Scientist: The target is a cupin domain-containing protein from Actinomycetes: MPRILARTDQRTAPAGEGESGAVWKLQEEQRDLDSNIIALLPEGTIDAHTGPDLDVLIHVLAGSGQLATELDTLELMPGALVWLPRRSRRQFTAGPEGLRYLTVHQRRQALVLDAPPSRTAP

The starting nanobody, numbered sequentially like the target, is: QVQLQESGGGLVQPGGSLRLSCAASGRLFSGYAMSWFRQAPGKEREFVATAVWSSDLTFYADSVQGRFTVSRDNAKNTVYLQMNSLKPEDTAVYYCAIARSWEDPEGPDYWGQGTQVTVSS

Folding the sequences together gives this model.
Amino acid sequence: MPRILARTDQRTAPAGEGESGAVWKLQEEQRDLDSNIIALLPEGTIDAHTGPDLDVLIHVLAGSGQLATELDTLELMPGALVWLPRRSRRQFTAGPEGLRYLTVHQRRQALVLDAPPSRTAP
Amino acid sequence: QVQLQESGGGLVQPGGSLRLSCAASGRLFSGYAMSWFRQAPGKEREFVATAVWSSDLTFYADSVQGRFTVSRDNAKNTVYLQMNSLKPEDTAVYYCAIARSWEDPEGPDYWGQGTQVTVSS
């Protein structure tokens, strides 16, 4: 059923004191998309790394920061809509007020794995 | 190749606490997701928590938010899961897993053997 999931212009409770992380996640059980609101603490970082084999759309909601890419460093401010192609490199650095942004990407259907878990029967 | 070894499982009373460890052998890179999953008998494996390597990011399943804390020790290539206020519903085999990109946490590339956690009075 269509519904309002959240309001992004309101404060949300942080995940935990002293931790950066998701402060909201899309939780629909049947979905083609995944989405998070990520909050980085003031001056928090996500070190340089290569992204997944899927495209990511980012929308900056609050705070400030920088996004370093292969080509240049982008300034992040509220309202920025950022394209991160699959397998692109990215490094985030939050500004002095922290950084809050929405991510949207396709939901990857994990392969069904016949993992050989160790189970100890009583 | 990365190999994972879990430890710290056991039997605990409801309301109790346990700390799981997962030691990784092999090189870990920034942006790797070191995750915990669990599987109860007759149920599908489910996500529990993630710590992003060399980053401040953590993620939690709603069912454990506020009760479980994931952390890491970079020098030891180890991730921890502190489980507090345990409930019978937390009974499962807990697996450590690594995905090479945290932005796709549903696709782990490496799995541990699992450690049993039983919450029972």

Colleague: All structures and binding outcomes here are computed predictions, and none has been measured.

Scientist: What does Phe59→Val + Glu106→Phe do to the nanobody?

Colleague: It ranks far lower, so the starting design remains the parent. Phe59 in CDR2 rests against the target's Ala22 and Ile38, while Glu106 in CDR3 sits near the target's similarly charged Asp34. The candidate has no reliable predicted placement. Shrinking the hydrophobic side chain at 59 could be costly, but the two replacements cannot be separated.

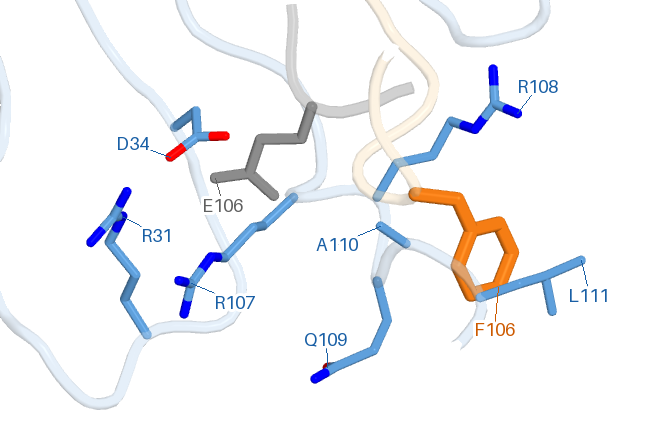
Glu106→Phe overlaid on the parent's pose near target Arg31, Asp34 and Arg108, with the old side chain gray, the new orange and target residues blue. Here and below, any dashes link polar atoms that lie close in one sampled model; a bond that most other predictions lack is treated as absent in the text.

Scientist: And Thr58→Lys + Gly107→Glu?

Colleague: Computed binding goes up, and this becomes the parent. In CDR2, Lys58 turns threonine's hydrogen bond with the target's Glu19 into a salt bridge and keeps the backbone bond to its Ser20. In CDR3, Glu107 just grazes the target's Gln109, where glycine had no stable contact. The charge pairing may help, though either replacement could be responsible.

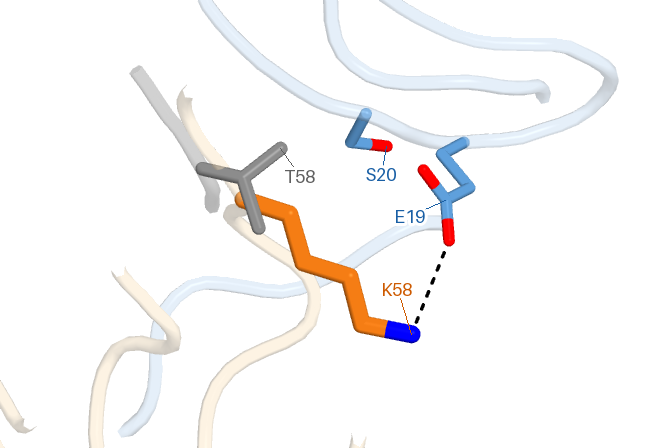
Thr58→Lys beside target Glu19 and Ser20.

Scientist: How does Pro105→Tyr in CDR3 fare?

Colleague: It ranks higher and is carried forward. Proline made no lasting contact, whereas tyrosine hydrogen-bonds to the target's Asn36. The binder also shifts, and its Asp56 loses its bonds to the target's Thr45. Tyrosine's reach and polar tip, or a loop freed from proline's constraint, may outweigh that loss.

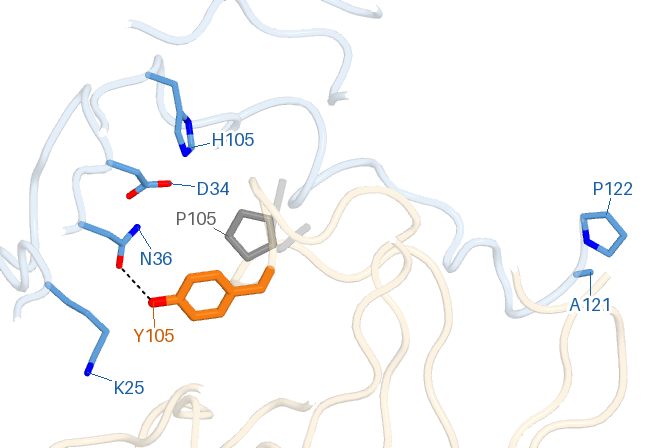
Pro105→Tyr with target Lys25, Asp34, Asn36 and His105.

Scientist: What about Ser54→Phe + Tyr110→Lys?

Colleague: The model finds this less likely to bind, so the parent stays. Ser54 in CDR2 only brushed the target's Asp47, while phenylalanine lies against its Ile46, Asp47 and His49. Position 110 in CDR3 has no stable contact either way. Added contact evidently does not guarantee a gain, and neither replacement can be singled out.

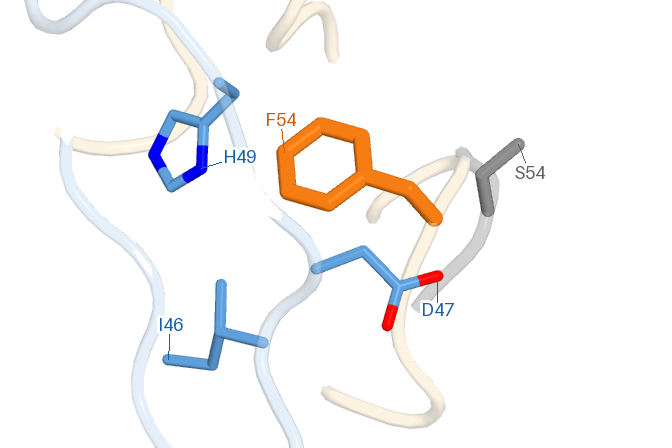
Ser54→Phe beside target Ile46, Asp47 and His49.

Scientist: And Glu103→Trp + Asp104→Ser, both in CDR3?

Colleague: Computed binding drops sharply, and the pair is discarded. In the parent, Glu103 hydrogen-bonds to the target's His49 and forms a salt bridge with its Arg90, while Asp104 pairs with its Arg108. The candidate finds no convincing position, plausibly because both arginines lose their acidic partners.

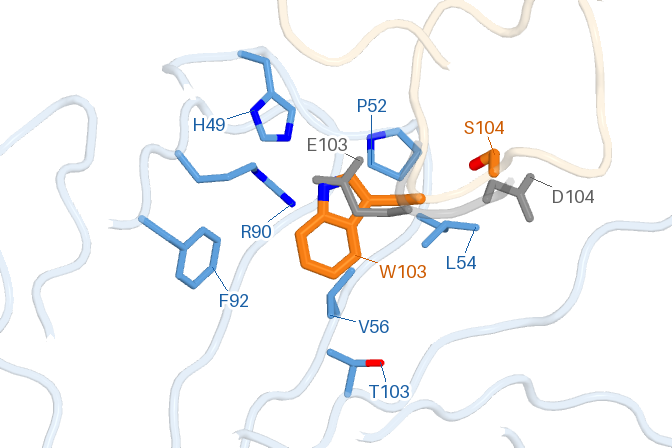
Glu103→Trp + Asp104→Ser near target His49, Pro52 and Arg90.

Scientist: What happens with Phe29→Pro in CDR1?

Colleague: This candidate ranks higher and takes over as parent. Neither residue holds a contact with the target, and the binder even loses two links, from Ser30 to the target's Ala48 and the salt bridge from Lys58 to its Glu19. The contacts don't explain the gain, though proline might steady the loop.

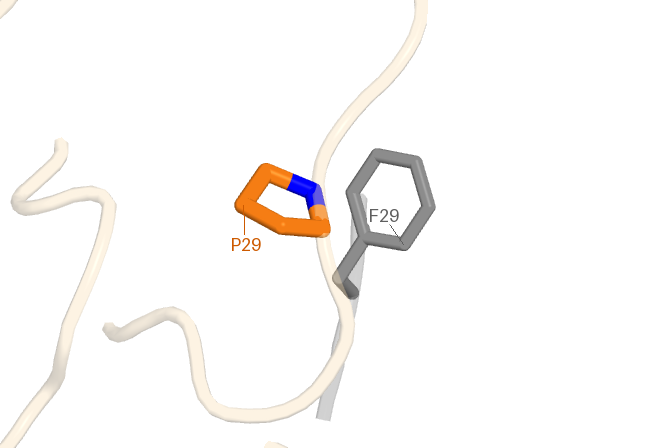
Phe29→Pro, with the old binder overlaid on the new pose and no target residue close enough to draw.

Scientist: And Asp104→Glu in CDR3?

Colleague: The ranking is about level, so Asp104 stays. Glutamate keeps the salt bridge to the target's Arg108, reaches its Pro52 and Leu54, and no longer sits close to its Asp34. Either acid appears to serve, suggesting that the extra length matters little.

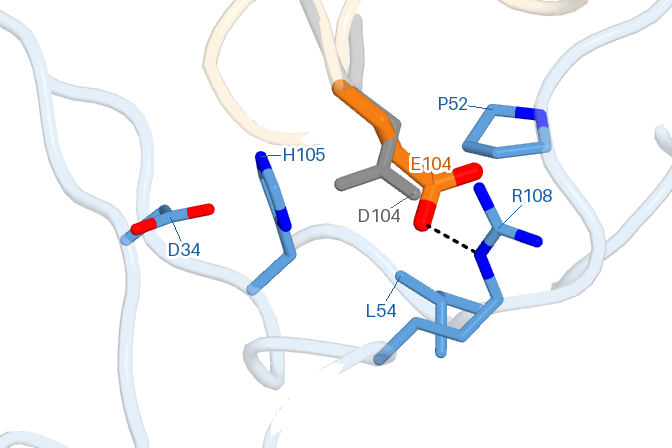
Asp104→Glu among target Asp34, Pro52, Leu54 and Arg108.

Scientist: How about Gly31→Ile + Leu57→His?

Colleague: By the model it is much less likely to bind, and the parent stands. Gly31 in CDR1 skims the target's His49, and Leu57 in CDR2 nestles against its Ser20, Leu40 and Ile46. No dependable complex emerges. Added bulk at 31 or a polar ring on that largely hydrophobic patch could each be the cause.

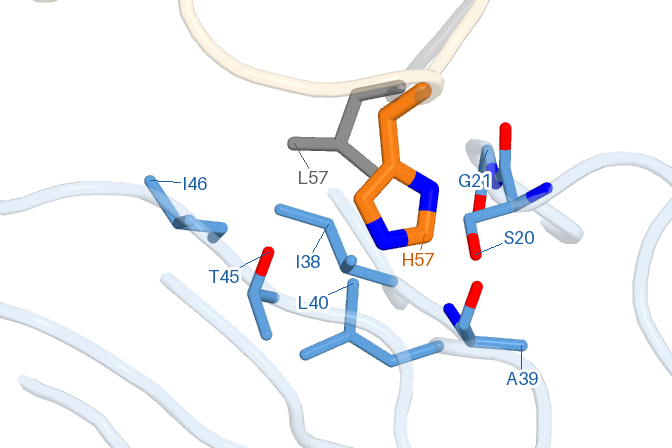
Leu57→His overlaid on the parent's pose near target Ser20, Leu40 and Ile46.

Scientist: What does Ser54→Lys + Ser55→Arg do in CDR2?

Colleague: It ranks lower and is set aside. In the parent, Ser54 shares a backbone hydrogen bond with the target's Asp47, and Ser55 bonds to the backbone of its Thr45 and touches its Ile46. Neither new residue holds any contact. Two long, charged side chains probably fit poorly where the backbones run so close.

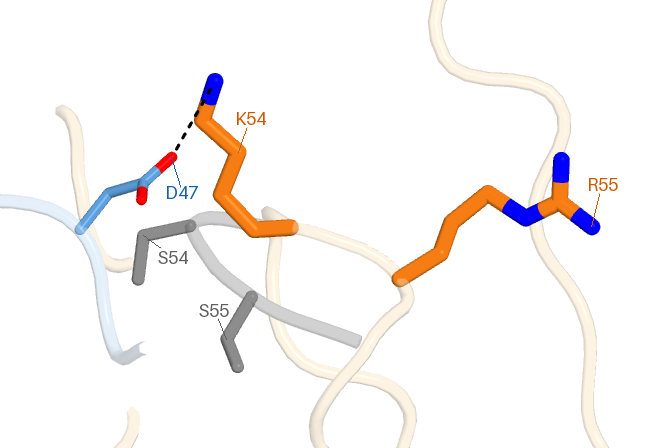
Ser54→Lys + Ser55→Arg near target Asp47, with the old binder overlaid on the new pose.

Scientist: And Lys58→Arg in CDR2?

Colleague: Computed binding is essentially unchanged, and lysine is kept. Arginine leans on the target's Glu19 and retains the backbone bond to its Ser20. That bond persists with threonine, lysine and arginine, so it may be this position's main contribution.

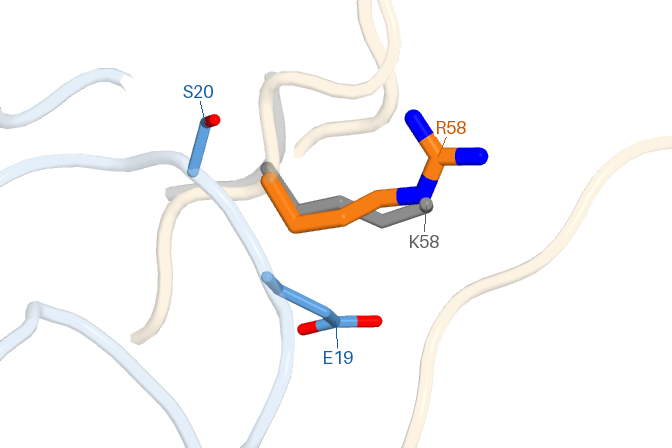
Lys58→Arg beside target Glu19 and Ser20.

Scientist: What about Trp102→Met + Asp104→Trp in CDR3?

Colleague: That ranks far below the parent, which stays. Trp102 covers the target's Ile38, Ile46 and His49 and hydrogen-bonds to the histidine. Methionine offers neither that broad ring nor its donor, and tryptophan at 104 cannot form the salt bridge to the target's Arg108. No trustworthy pose results, and either loss might account for it.

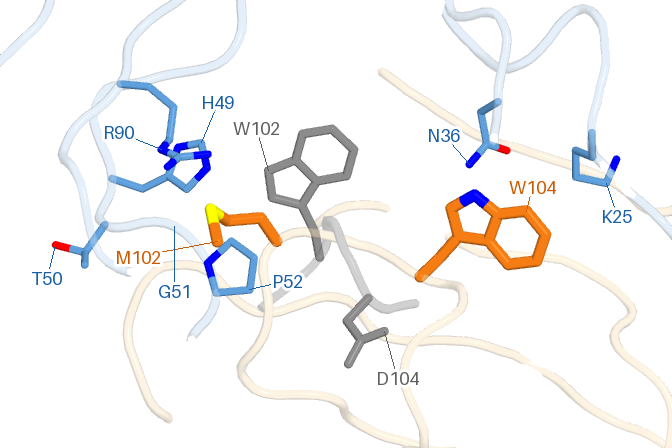
Trp102→Met + Asp104→Trp overlaid on the parent's pose near target Asn36, His49 and Pro52.

Scientist: And Trp53→Arg + Ala99→Ser?

Colleague: The model makes it more likely to bind, giving a new parent. Position 53 in CDR2 and position 99 in CDR3 lack stable target contacts before and after. Elsewhere, the binder's Glu107 gains a salt bridge to the target's Arg31. The effect seems indirect and cannot be assigned to one replacement.

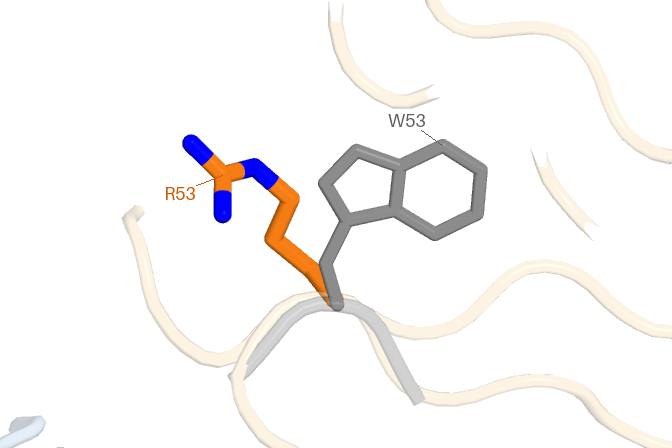
Trp53→Arg, with no target residue close enough to draw.

Scientist: How does Ser101→Met in CDR3 do?

Colleague: Computed binding falls steeply, so serine stays. It sits against the target's Pro52, and with methionine the binder has no well-defined placement. The longer side chain may lack room there and unseat the neighboring Trp102 and Glu103.

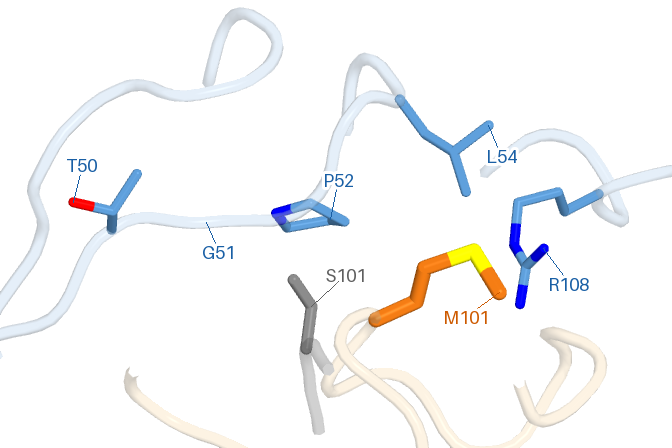
Ser101→Met overlaid on the parent's pose near target Gly51, Pro52 and Leu54.

Scientist: What about Gly31→Ile alone?

Colleague: It ranks much lower and is dropped. Isoleucine presses on the target's His49, which glycine only skimmed. Some contacts appear elsewhere, but the binder's Ser54 and Ser55 lose their hold on the target's Thr45 to Asp47 stretch, as though the bulk pries CDR2 away. This could suffice to explain the earlier result with Leu57→His, leaving the histidine's own effect unknown.

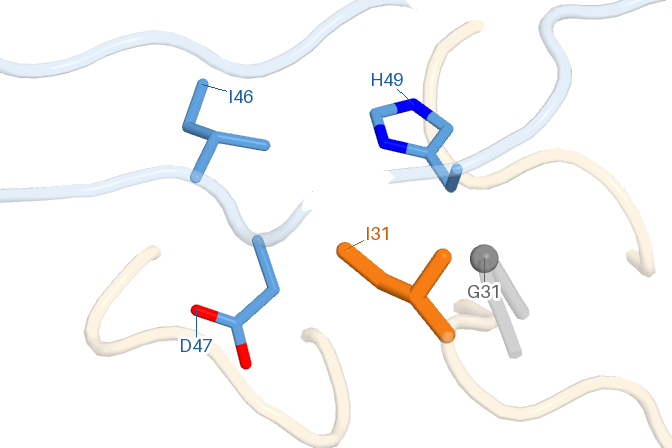
Gly31→Ile near target Ile46, Asp47 and His49.

Scientist: And Ser54→Tyr in CDR2?

Colleague: Computed binding goes down, leaving the parent in place. Tyrosine rests on the target's Asp47 but gives up the backbone bond to it, and the binder's Ser55 loses touch with the target's Ile46. A large side chain seems to disturb this close approach, consistent with the candidates carrying phenylalanine or lysine here.

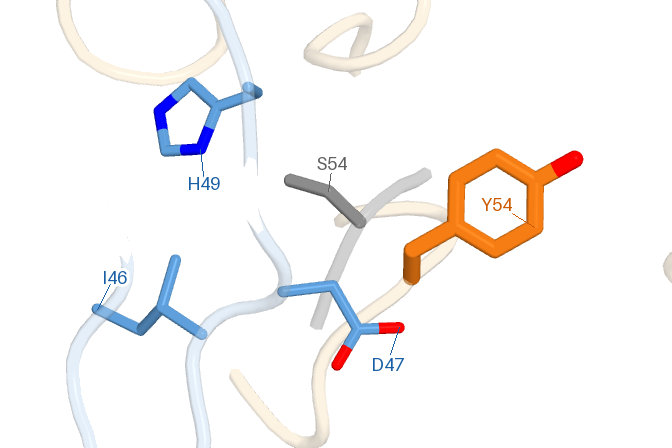
Ser54→Tyr beside target Ile46, Asp47 and His49.

Scientist: And Ser54→Ala?

Colleague: It ranks about the same, and serine is retained. Alanine preserves the backbone bond to the target's Asp47 and also lies against that residue. Small size therefore appears to matter more than the hydroxyl.

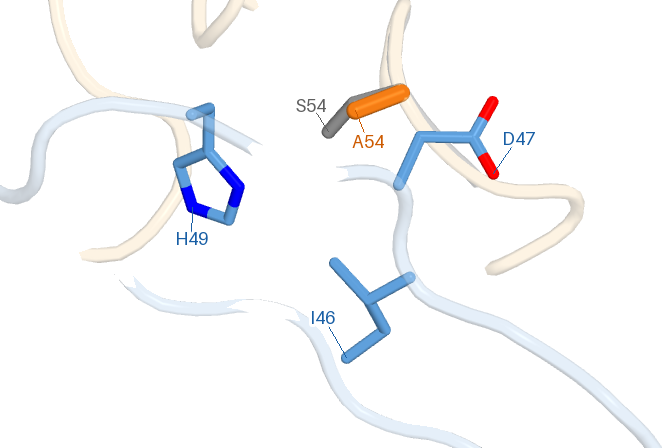
Ser54→Ala beside target Ile46, Asp47 and His49.

Scientist: What does Glu103→Tyr in CDR3 do?

Colleague: It is less likely to bind, by the model, and is not kept. Tyrosine touches the target's Pro52 and Val56, but the salt bridge to its Arg90 becomes a hydrogen bond, and the bonds to its His49 and His105 vanish. The whole binder shifts too. A neutral ring seems a poor substitute for the carboxylate.

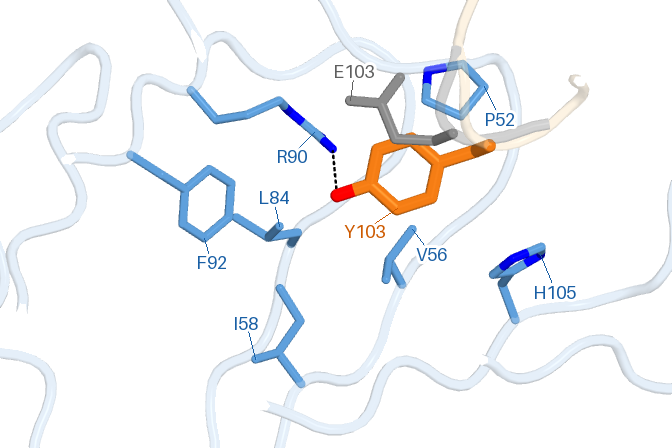
Glu103→Tyr among target Pro52, Val56, Arg90 and His105.

Scientist: Which design comes out best overall?

Colleague: The one carrying Phe29→Pro + Trp53→Arg + Thr58→Lys + Ala99→Ser + Pro105→Tyr + Gly107→Glu. It ranks far above the start, with a confidently predicted interface.

Its sequence is: QVQLQESGGGLVQPGGSLRLSCAASGRLPSGYAMSWFRQAPGKEREFVATAVRSSDLKFYADSVQGRFTVSRDNAKNTVYLQMNSLKPEDTAVYYCAISRSWEDYEEPDYWGQGTQVTVSS

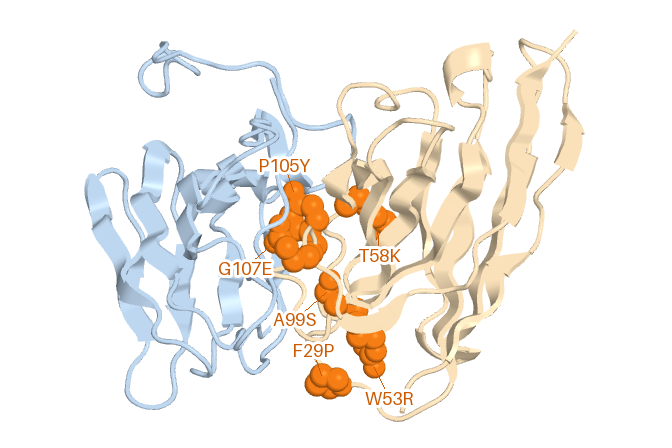
The final complex, with the target pale blue, the binder pale orange and side chains that differ from the start as orange spheres.

Scientist: So what does this target want from a binder?

Colleague: The predictions favor an acidic CDR3 facing the target's arginines: Glu103 for Arg90, either acid at 104 plus Asp109 for Arg108, Glu106 and Glu107 for Arg31, and Glu107 also for Arg107. They favor tyrosine at 105, reaching the target's Asn36. The binder's Leu57, Phe59 and Trp102 cover the hydrophobic surface around the target's Ile38, Leu40 and Ile46, though none is replaced alone. CDR2 adds hydrogen bonds to the target's backbone through Ser54, Ser55 and position 58, where lysine and arginine do about equally well.

The predictions also favor small residues at binder positions 31, 54 and 101. Avoid bulk there and avoid trading Glu103 for an aromatic ring, even when the larger side chain touches more of the target.